The target was the ferredoxin CarAc from Pseudomonadota.

Target sequence: MTIIQRSVWVNLMAERTALCQASSLEVGAMARFEVAGEDPLLLINDGGEFRLIDDDCTHAIASLSEGRLEGGVIFCPLHGGSFDIRTGKARSLPCKQTLRTHKVSVKDGVVYYEG

Starting minibinder sequence: NEALREAYRRVREDDPLYQALERLWDRINAGDLRDAGEIERELAELRQRLRRSDSAILRYMFEMLRAKFERRLARQRAAQQ

Predicted structure:
Amino acid sequence: MTIIQRSVWVNLMAERTALCQASSLEVGAMARFEVAGEDPLLLINDGGEFRLIDDDCTHAIASLSEGRLEGGVIFCPLHGGSFDIRTGKARSLPCKQTLRTHKVSVKDGVVYYEG
Amino acid sequence: NEALREAYRRVREDDPLYQALERLWDRINAGDLRDAGEIERELAELRQRLRRSDSAILRYMFEMLRAKFERRLARQRAAQQ
Repeated sequence: MTIIQRSVWVNLMAERTALCQASSLEVGAMARFEVAGEDPLLLINDGGEFRLIDDDCTHAIASLSEGRLEGGVIFCPLHGGSFDIRTGKARSLPCKQTLRTHKVSVKDGVVYYEG
Repeated sequence: NEALREAYRRVREDDPLYQALERLWDRINAGDLRDAGEIERELAELRQRLRRSDSAILRYMFEMLRAKFERRLARQRAAQQ
């Protein structure tokens, strides 16, 4: 955290962003979020643990929120790409770039992107 | 979003326009934007080719790609200040 007062604004930019109430996203569900200055994010309730990954598929020009989530794997809606939601690693050949994963926390019932 | 899923299913992987978009998508995802001017020129060329295409999904993909490039470039510029 910077100590400069112009940094009230900078502190907000450098700190967490509230995404949603934890109770609003059921186990096995996912939701897409747009955070200013960031690529779109995909929040997943993985068996009571929240995962946050990029929503843009790295293999195809497609939104993963439009795909299918099964057993800890997110499937891209376009042509067979799939990724482990915990690590972002691509599962199928030909192997492609890993999805970025992001820090997320829950505090006082709110899910935060920790930027 | 079944309409968008159906549109995705119709995309041919061997379509030269899709392949050009995909290659640029891969470059942007790799994070090397040192030659932003080259990427801008490629985007301009793709836009012209896409004007002659009747594929709404390819134009949608182009806009996703352009928006991603602009966000990544803005972030890179901010980090250099």

All structures and changes in binding described here are computational predictions, and none was checked by experiment.

## Variant 1: position 1

The first variant replaced N with R at position 1 of the binder, where the asparagine had only grazed target E66. The modelled interaction became weaker, and the starting design remained the current lead. The arginine formed a salt bridge with E66, so the contacts did not explain the decline.

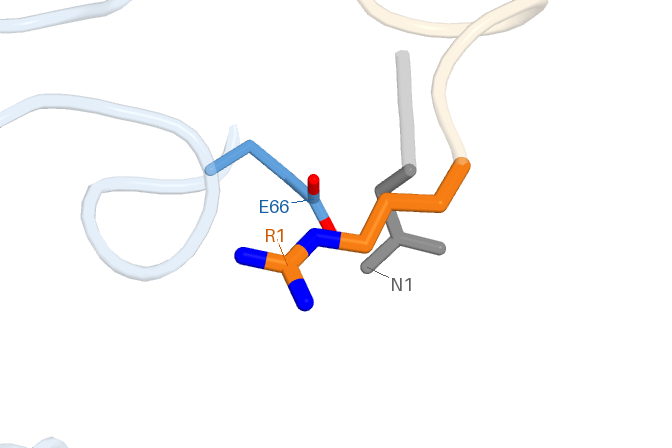
N to R at position 1, with the old side chain in gray, the new one in orange and target E66 in blue. These views use one predicted model apiece and draw its polar contacts as dashes; the text counts only contacts that most of the models share.

## Variant 2: position 18

Y to K at position 18 altered a residue in the binder's second helix that had rested against target L78. The calculation strongly disfavored it. The lysine made no steady contact with the target. Binder L4 also lost target E66, while binder Y8 lost target A62 and its hydrogen bond to the S63 backbone. A charge may have been poorly accommodated beside the nonpolar L78, unsettling the first helix as well.

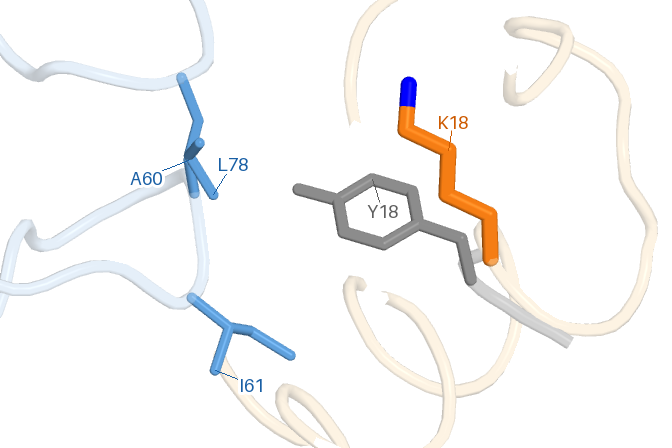
Y to K at position 18, shown with target A60, I61 and L78.

## Variant 3: position 11

In the loop after the binder's first helix, V to I at position 11 enlarged a side chain that touched target L78. The modelled interaction weakened. Isoleucine held no steady target contact, binder Y18 came away from L78, and binder R5 and Y8 lost their respective bonds to target E66 and S63. Even one extra carbon may have been enough to shift how this loop sat.

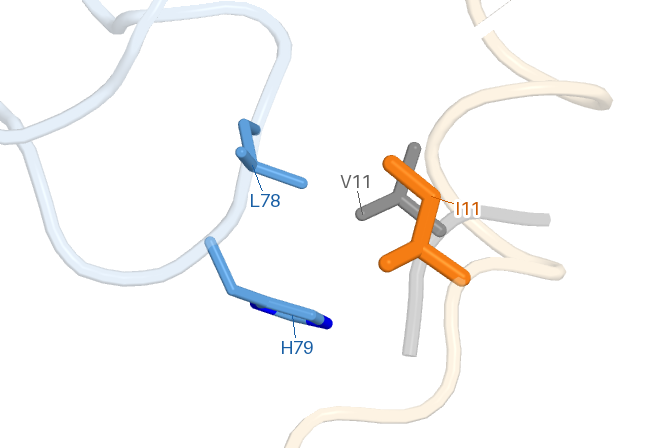
V to I at position 11, beside target L78 and H79.

## Variant 4: position 61

M to Q at position 61 changed a residue in the binder's fourth helix that lay against the target's I61. The calculation favored this replacement, and the variant became the current lead.

Glutamine kept the contact with I61 and added a hydrogen bond to its backbone. Binder Y18 gained a bond to the same backbone, although binder K68 lost its close contact with target D39 and binder R71 its bond to the target E38 backbone. Glutamine has roughly the reach of methionine but ends in an amide, which probably let it satisfy a polar main-chain group while still covering the isoleucine.

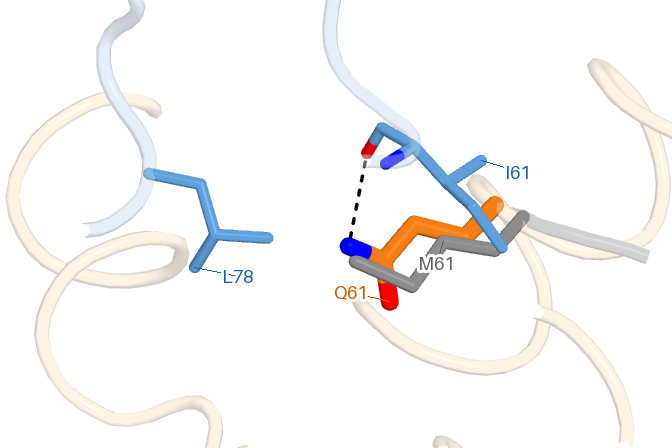
M to Q at binder position 61, with target I61 and L78.

## Variant 5: position 60

The neighboring binder tyrosine, which was hydrogen-bonded to target E66, underwent the replacement Y to R at position 60. Predicted binding was essentially unchanged, and the current lead was kept. Arginine made a salt bridge with E66, while binder Y8 reached target L78 and binder E13 bonded to target H79. One polar link to E66 seemed about as useful as the other.

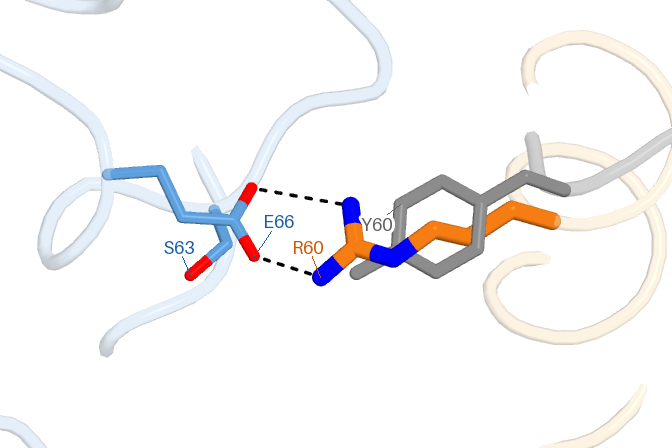
Y to R at position 60, near target S63 and E66.

## Variant 6: position 4

L to V at position 4 shortened a side chain in the binder's first helix that leaned on target E66. The calculation showed no real preference, so leucine stayed. Valine preserved the contact, and binder R71 regained its bond to the target E38 backbone. The smaller nonpolar group was apparently sufficient here.

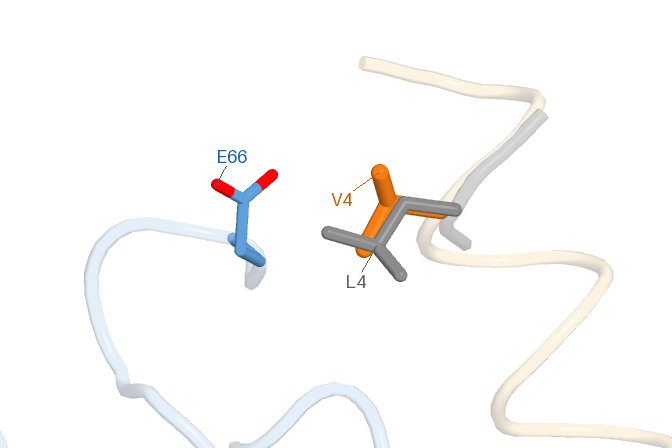
L to V at position 4, next to target E66.

## Variant 7: position 75

R to I at position 75 removed a charge from the binder's fourth helix. The arginine had formed a salt bridge with target E38 but also sat near the positive target R100. The modelled interaction held about level, and the replacement was not adopted. Isoleucine touched target G37, and binder R71 exchanged a salt bridge with target D56 for a bond to the E38 backbone. Losing an attraction and a repulsion together may have left little net effect.

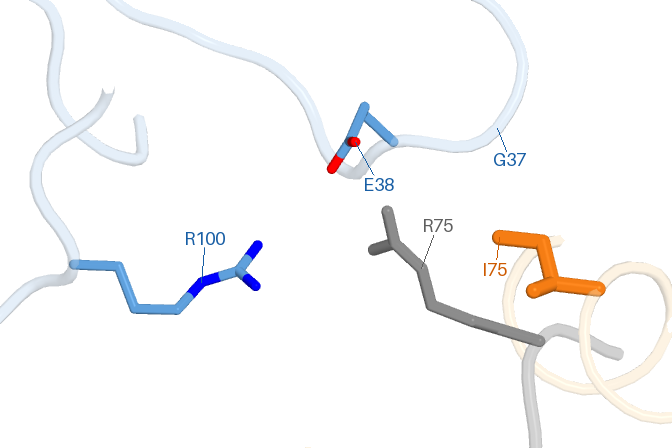
R to I at position 75, with target G37, E38 and R100.

## Variant 8: position 8

Y to H at position 8 placed a smaller ring in the binder's first helix. The tyrosine had contacted target A62, E66 and P77, with hydrogen bonds to E66 and the S63 backbone. This variant was disfavored by the calculation. Histidine retained only the P77 contact, which suggested that its shorter, more polar ring was a poorer fit for the surface that tyrosine spanned.

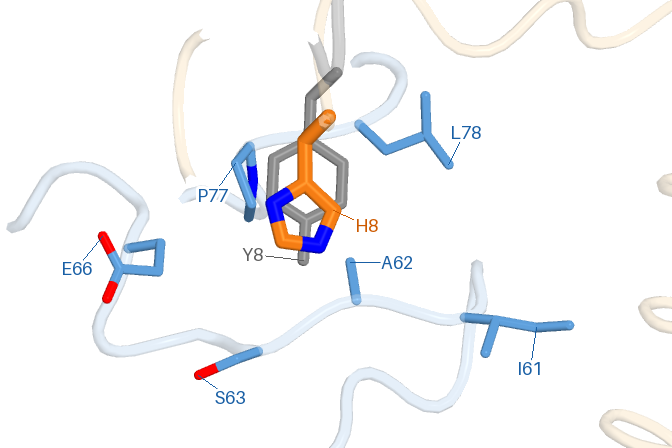
Y to H at position 8, among target I61, A62, S63, E66, P77 and L78.

## Variant 9: position 26

In the binder's second helix, D to Q at position 26 changed a residue whose only link to the target was a hydrogen bond from its own backbone to Q97. The modelled interaction became much stronger. This variant, with glutamine at both 26 and 61, became the current lead.

The Q97 bond persisted, and the new side chain lay against target H59, hydrogen-bonding to both its backbone and its side chain. Binder E22 also gained contact with H59, while binder E13 reached target L78 and bonded to H79. The longer, neutral amide probably engaged partners beyond the reach of aspartate, and unlike a carboxylate it could donate hydrogen bonds as well as accept them.

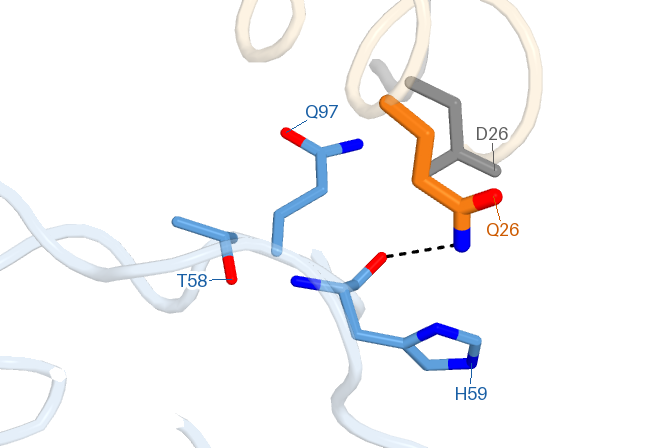
D to Q at position 26, shown with target T58, H59 and Q97.

## Variant 10: position 22

One helical turn away, E to D at position 22 shortened a binder side chain that touched target H59 and A60 and hydrogen-bonded to H79. Predicted binding fell sharply. Aspartate only brushed target H59, A60 and I61, and contacts along the first helix rearranged, with binder R5 losing its salt bridge to target E66. Since the charge was conserved, the lost reach was the likely cause.

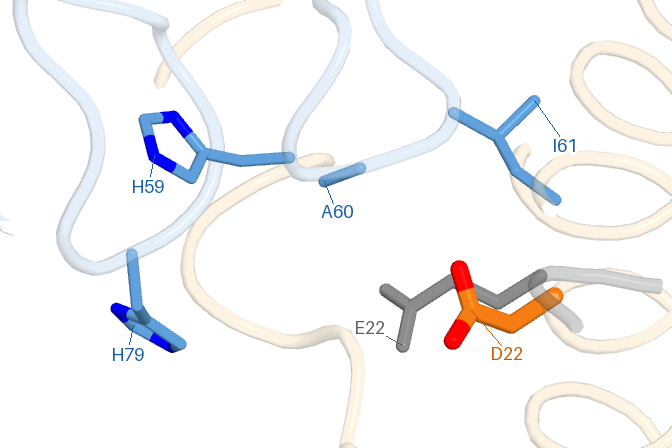
E to D at position 22, with target H59, A60, I61 and H79.

## Variant 11: position 13

E to R at position 13 reversed the charge of a binder loop residue that contacted target L78 and H79 and hydrogen-bonded to the latter. The calculation neither favored nor disfavored it, and glutamate was retained. Arginine touched both residues without making the hydrogen bond, implying that neither that bond nor the sign of the charge mattered much.

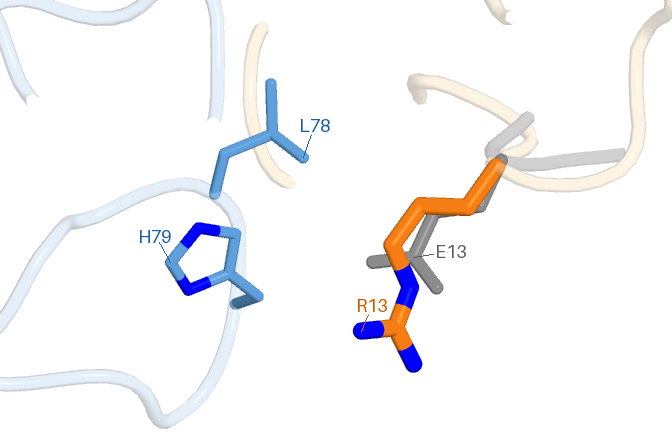
E to R at position 13, beside target L78 and H79.

## Variant 12: position 5

R to Y at position 5 replaced an arginine in the binder's first helix that lay along target E66 and formed a salt bridge with it. The result was a much weaker modelled interaction. Tyrosine contacted target P77 instead, and binder N1, E13 and E22 each lost a target contact. Binder Y8 and Y60 picked up hydrogen bonds to E66, but these neutral partners apparently could not make up for the charge pair and the accompanying losses.

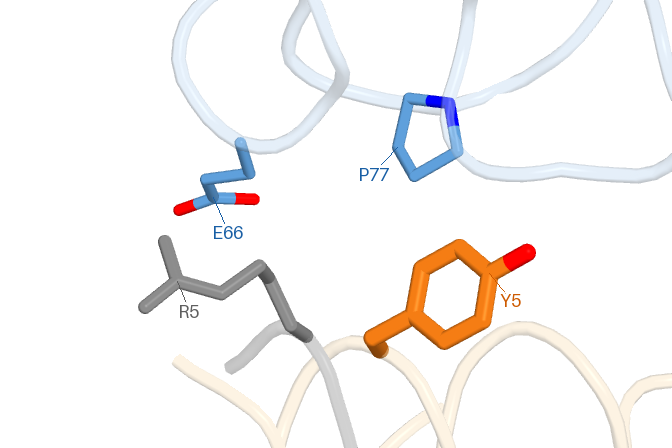
R to Y at position 5, with target E66 and P77.

## Variant 13: position 18

Y to S at position 18 removed a binder ring that, in the current lead, touched target I61 and L78 and carried a hydrogen bond to the I61 backbone. Little changed in the modelled interaction, and the current lead stood.

Serine had no steady target contact, and binder E13, E22 and M64 each lost one, so the contacts did not account for this tolerance. The earlier penalty for lysine may therefore have arisen from its long, charged side chain more than from the missing ring, although the two replacements were made in different leads.

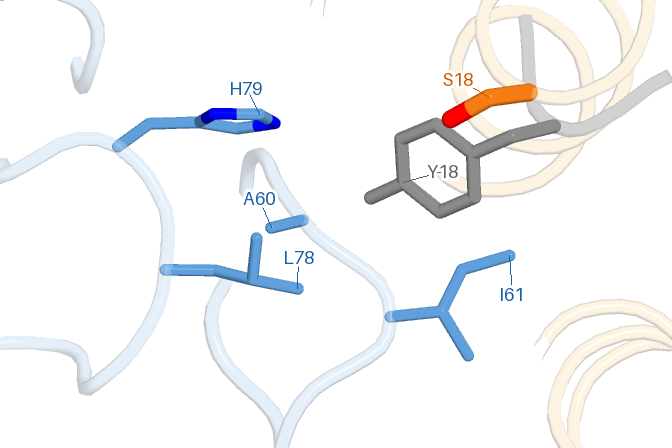
Y to S at position 18, near target A60, I61, L78 and H79.

## Variant 14: position 71

R to K at position 71 conserved a positive charge in the binder's fourth helix. The arginine had contacted target E38 and D39, bonding to the backbone of the first and forming a salt bridge with the second. The two designs were about equal in the calculation, so arginine stayed. Lysine kept the E38 contacts and paired with target E34 in place of D39, suggesting that this acidic stretch offered interchangeable partners.

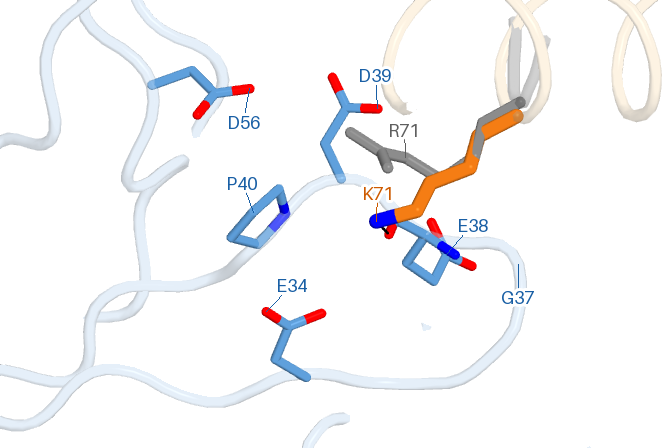
R to K at position 71, among target E34, G37, E38, D39, P40 and D56.

## Variant 15: position 75

R to V at position 75 again replaced the binder arginine that paired with target E38 and lay close to target R100. Predicted binding stayed about where it was, and the replacement was not carried forward. Valine made only glancing contact with target G37. As with isoleucine, relief from repulsion plausibly offset the lost salt bridge.

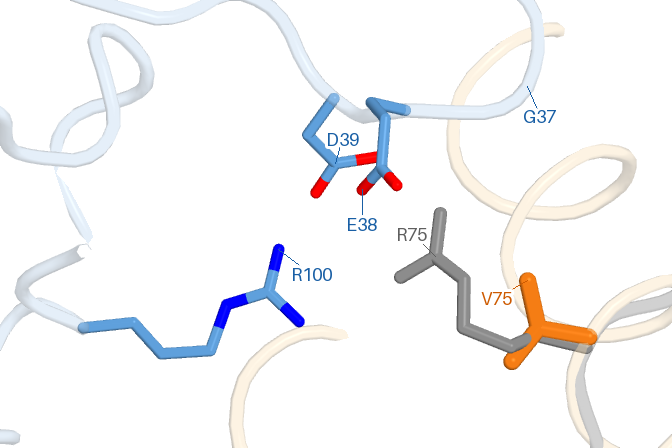
R to V at position 75, with target G37, E38, D39 and R100.

## Variant 16: position 61

Q to V at position 61 exchanged the binder glutamine that touched target I61 and hydrogen-bonded to its backbone. The modelled interaction weakened greatly. Valine still touched I61, but its side chain could not make the bond. Despite some new contacts elsewhere, binder N1, L4 and R5 all lost contacts with target E66. Taken with the methionine comparison, this suggested that the site was best served by a long side chain with a polar tip.

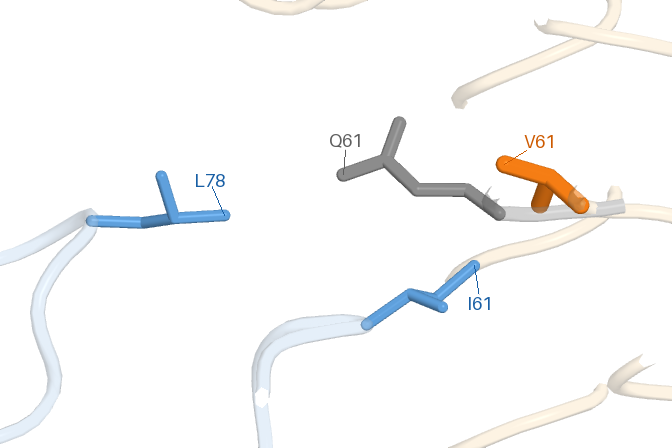
Q to V at binder position 61, beside target I61 and L78.

## Variant 17: position 21

L to K at position 21 introduced a charge into the binder's second helix, where leucine had only skimmed target I61. The variant was heavily disfavored by the calculation. Lysine made fuller contact with I61, as did binder E22, but binder N1 and R5 lost bonds to target E66, and binder Y8 lost its bond to the target S63 backbone. Placing a charge against a nonpolar side chain was probably costly, and the leucine may also have supported the binder's own fold.

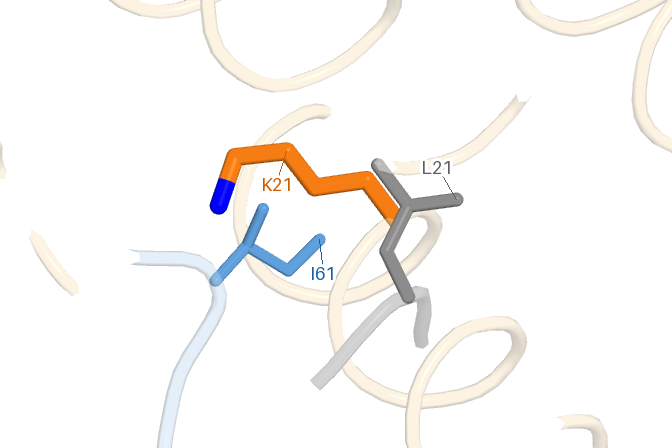
L to K at position 21, next to target I61.

## Variant 18: position 13

E to N at position 13 put a shorter, neutral residue in the binder loop, where glutamate touched target L78 and H79 and bonded to H79. There was no appreciable shift in the modelled interaction, and the current lead was kept. Asparagine maintained both interactions with H79 but gave up L78. Like the arginine variant, it pointed to a permissive position.

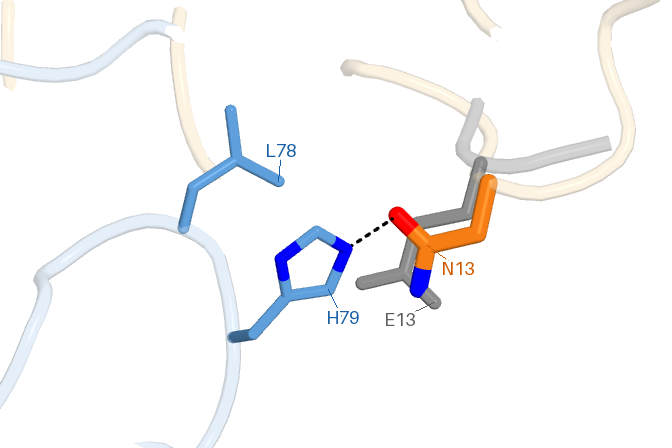
E to N at position 13, with target L78 and H79.

## Variant 19: position 8

Y to H at position 8 was repeated, now in the lead carrying both glutamines. Here the binder tyrosine contacted target A62, E66 and P77 and bonded to the S63 backbone. The modelled interaction became far weaker.

This time histidine kept all of those interactions, so its own contacts did not explain the result. The losses lay in the fourth helix: binder Q61 lost its bond to target I61, and binder M64 and K68 lost close contact with target A62 and D56, respectively. Histidine's penalty in both backgrounds suggested that the larger tyrosine helped to seat the binder as a whole.

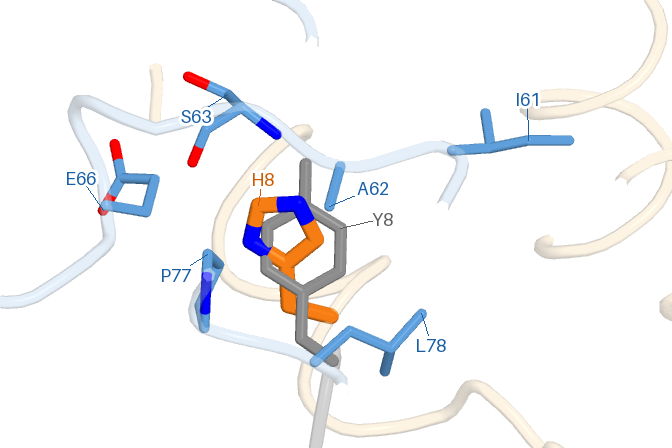
Y to H at position 8, shown with target I61, A62, S63, E66, P77 and L78.

## The resulting design

The best design overall combined M to Q at position 61 with D to Q at position 26. Its modelled interaction was much stronger than that of the starting design, and its interface was predicted with confidence.

Final sequence: NEALREAYRRVREDDPLYQALERLWQRINAGDLRDAGEIERELAELRQRLRRSDSAILRYQFEMLRAKFERRLARQRAAQQ

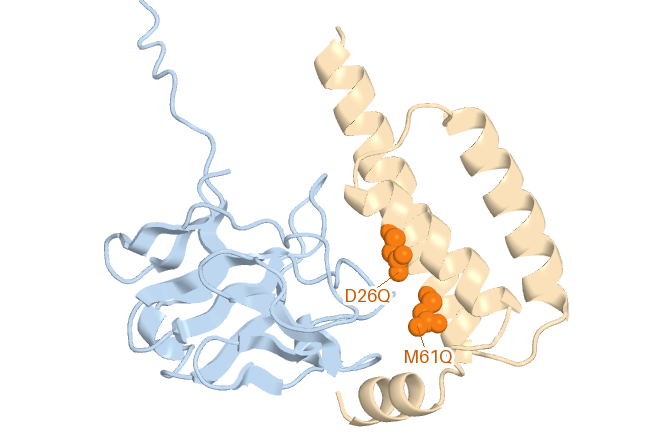
The whole final complex, with the target in pale blue, the binder in pale orange and the side chains that differ from the start as orange spheres.

## What the predictions favored

The predictions favored a binder that combined close packing with hydrogen bonds to the target backbone from C57 to S63. Long, neutral amides suited binder positions 26 and 61, facing target H59 and I61. Binder position 22 called for the reach of glutamate toward target H59 and H79, position 8 for tyrosine across target A62, E66 and P77, and position 5 for arginine paired with target E66. Binder W25, M64 and K68 also sat in the modelled interface but were never varied.

Binder positions 4, 13, 60, 71 and 75 tolerated the replacements tried without predicted gain, and position 18 accepted serine. The calculation disfavored lysine at 18 or 21, near the nonpolar target I61 and L78, along with the shorter side chains tried at 8, 22 and 61, isoleucine at 11, tyrosine at 5 and arginine at 1. An added salt bridge was no guarantee of improvement; the predicted gains came from glutamines that reached the target's main chain while keeping the contacts their positions already made.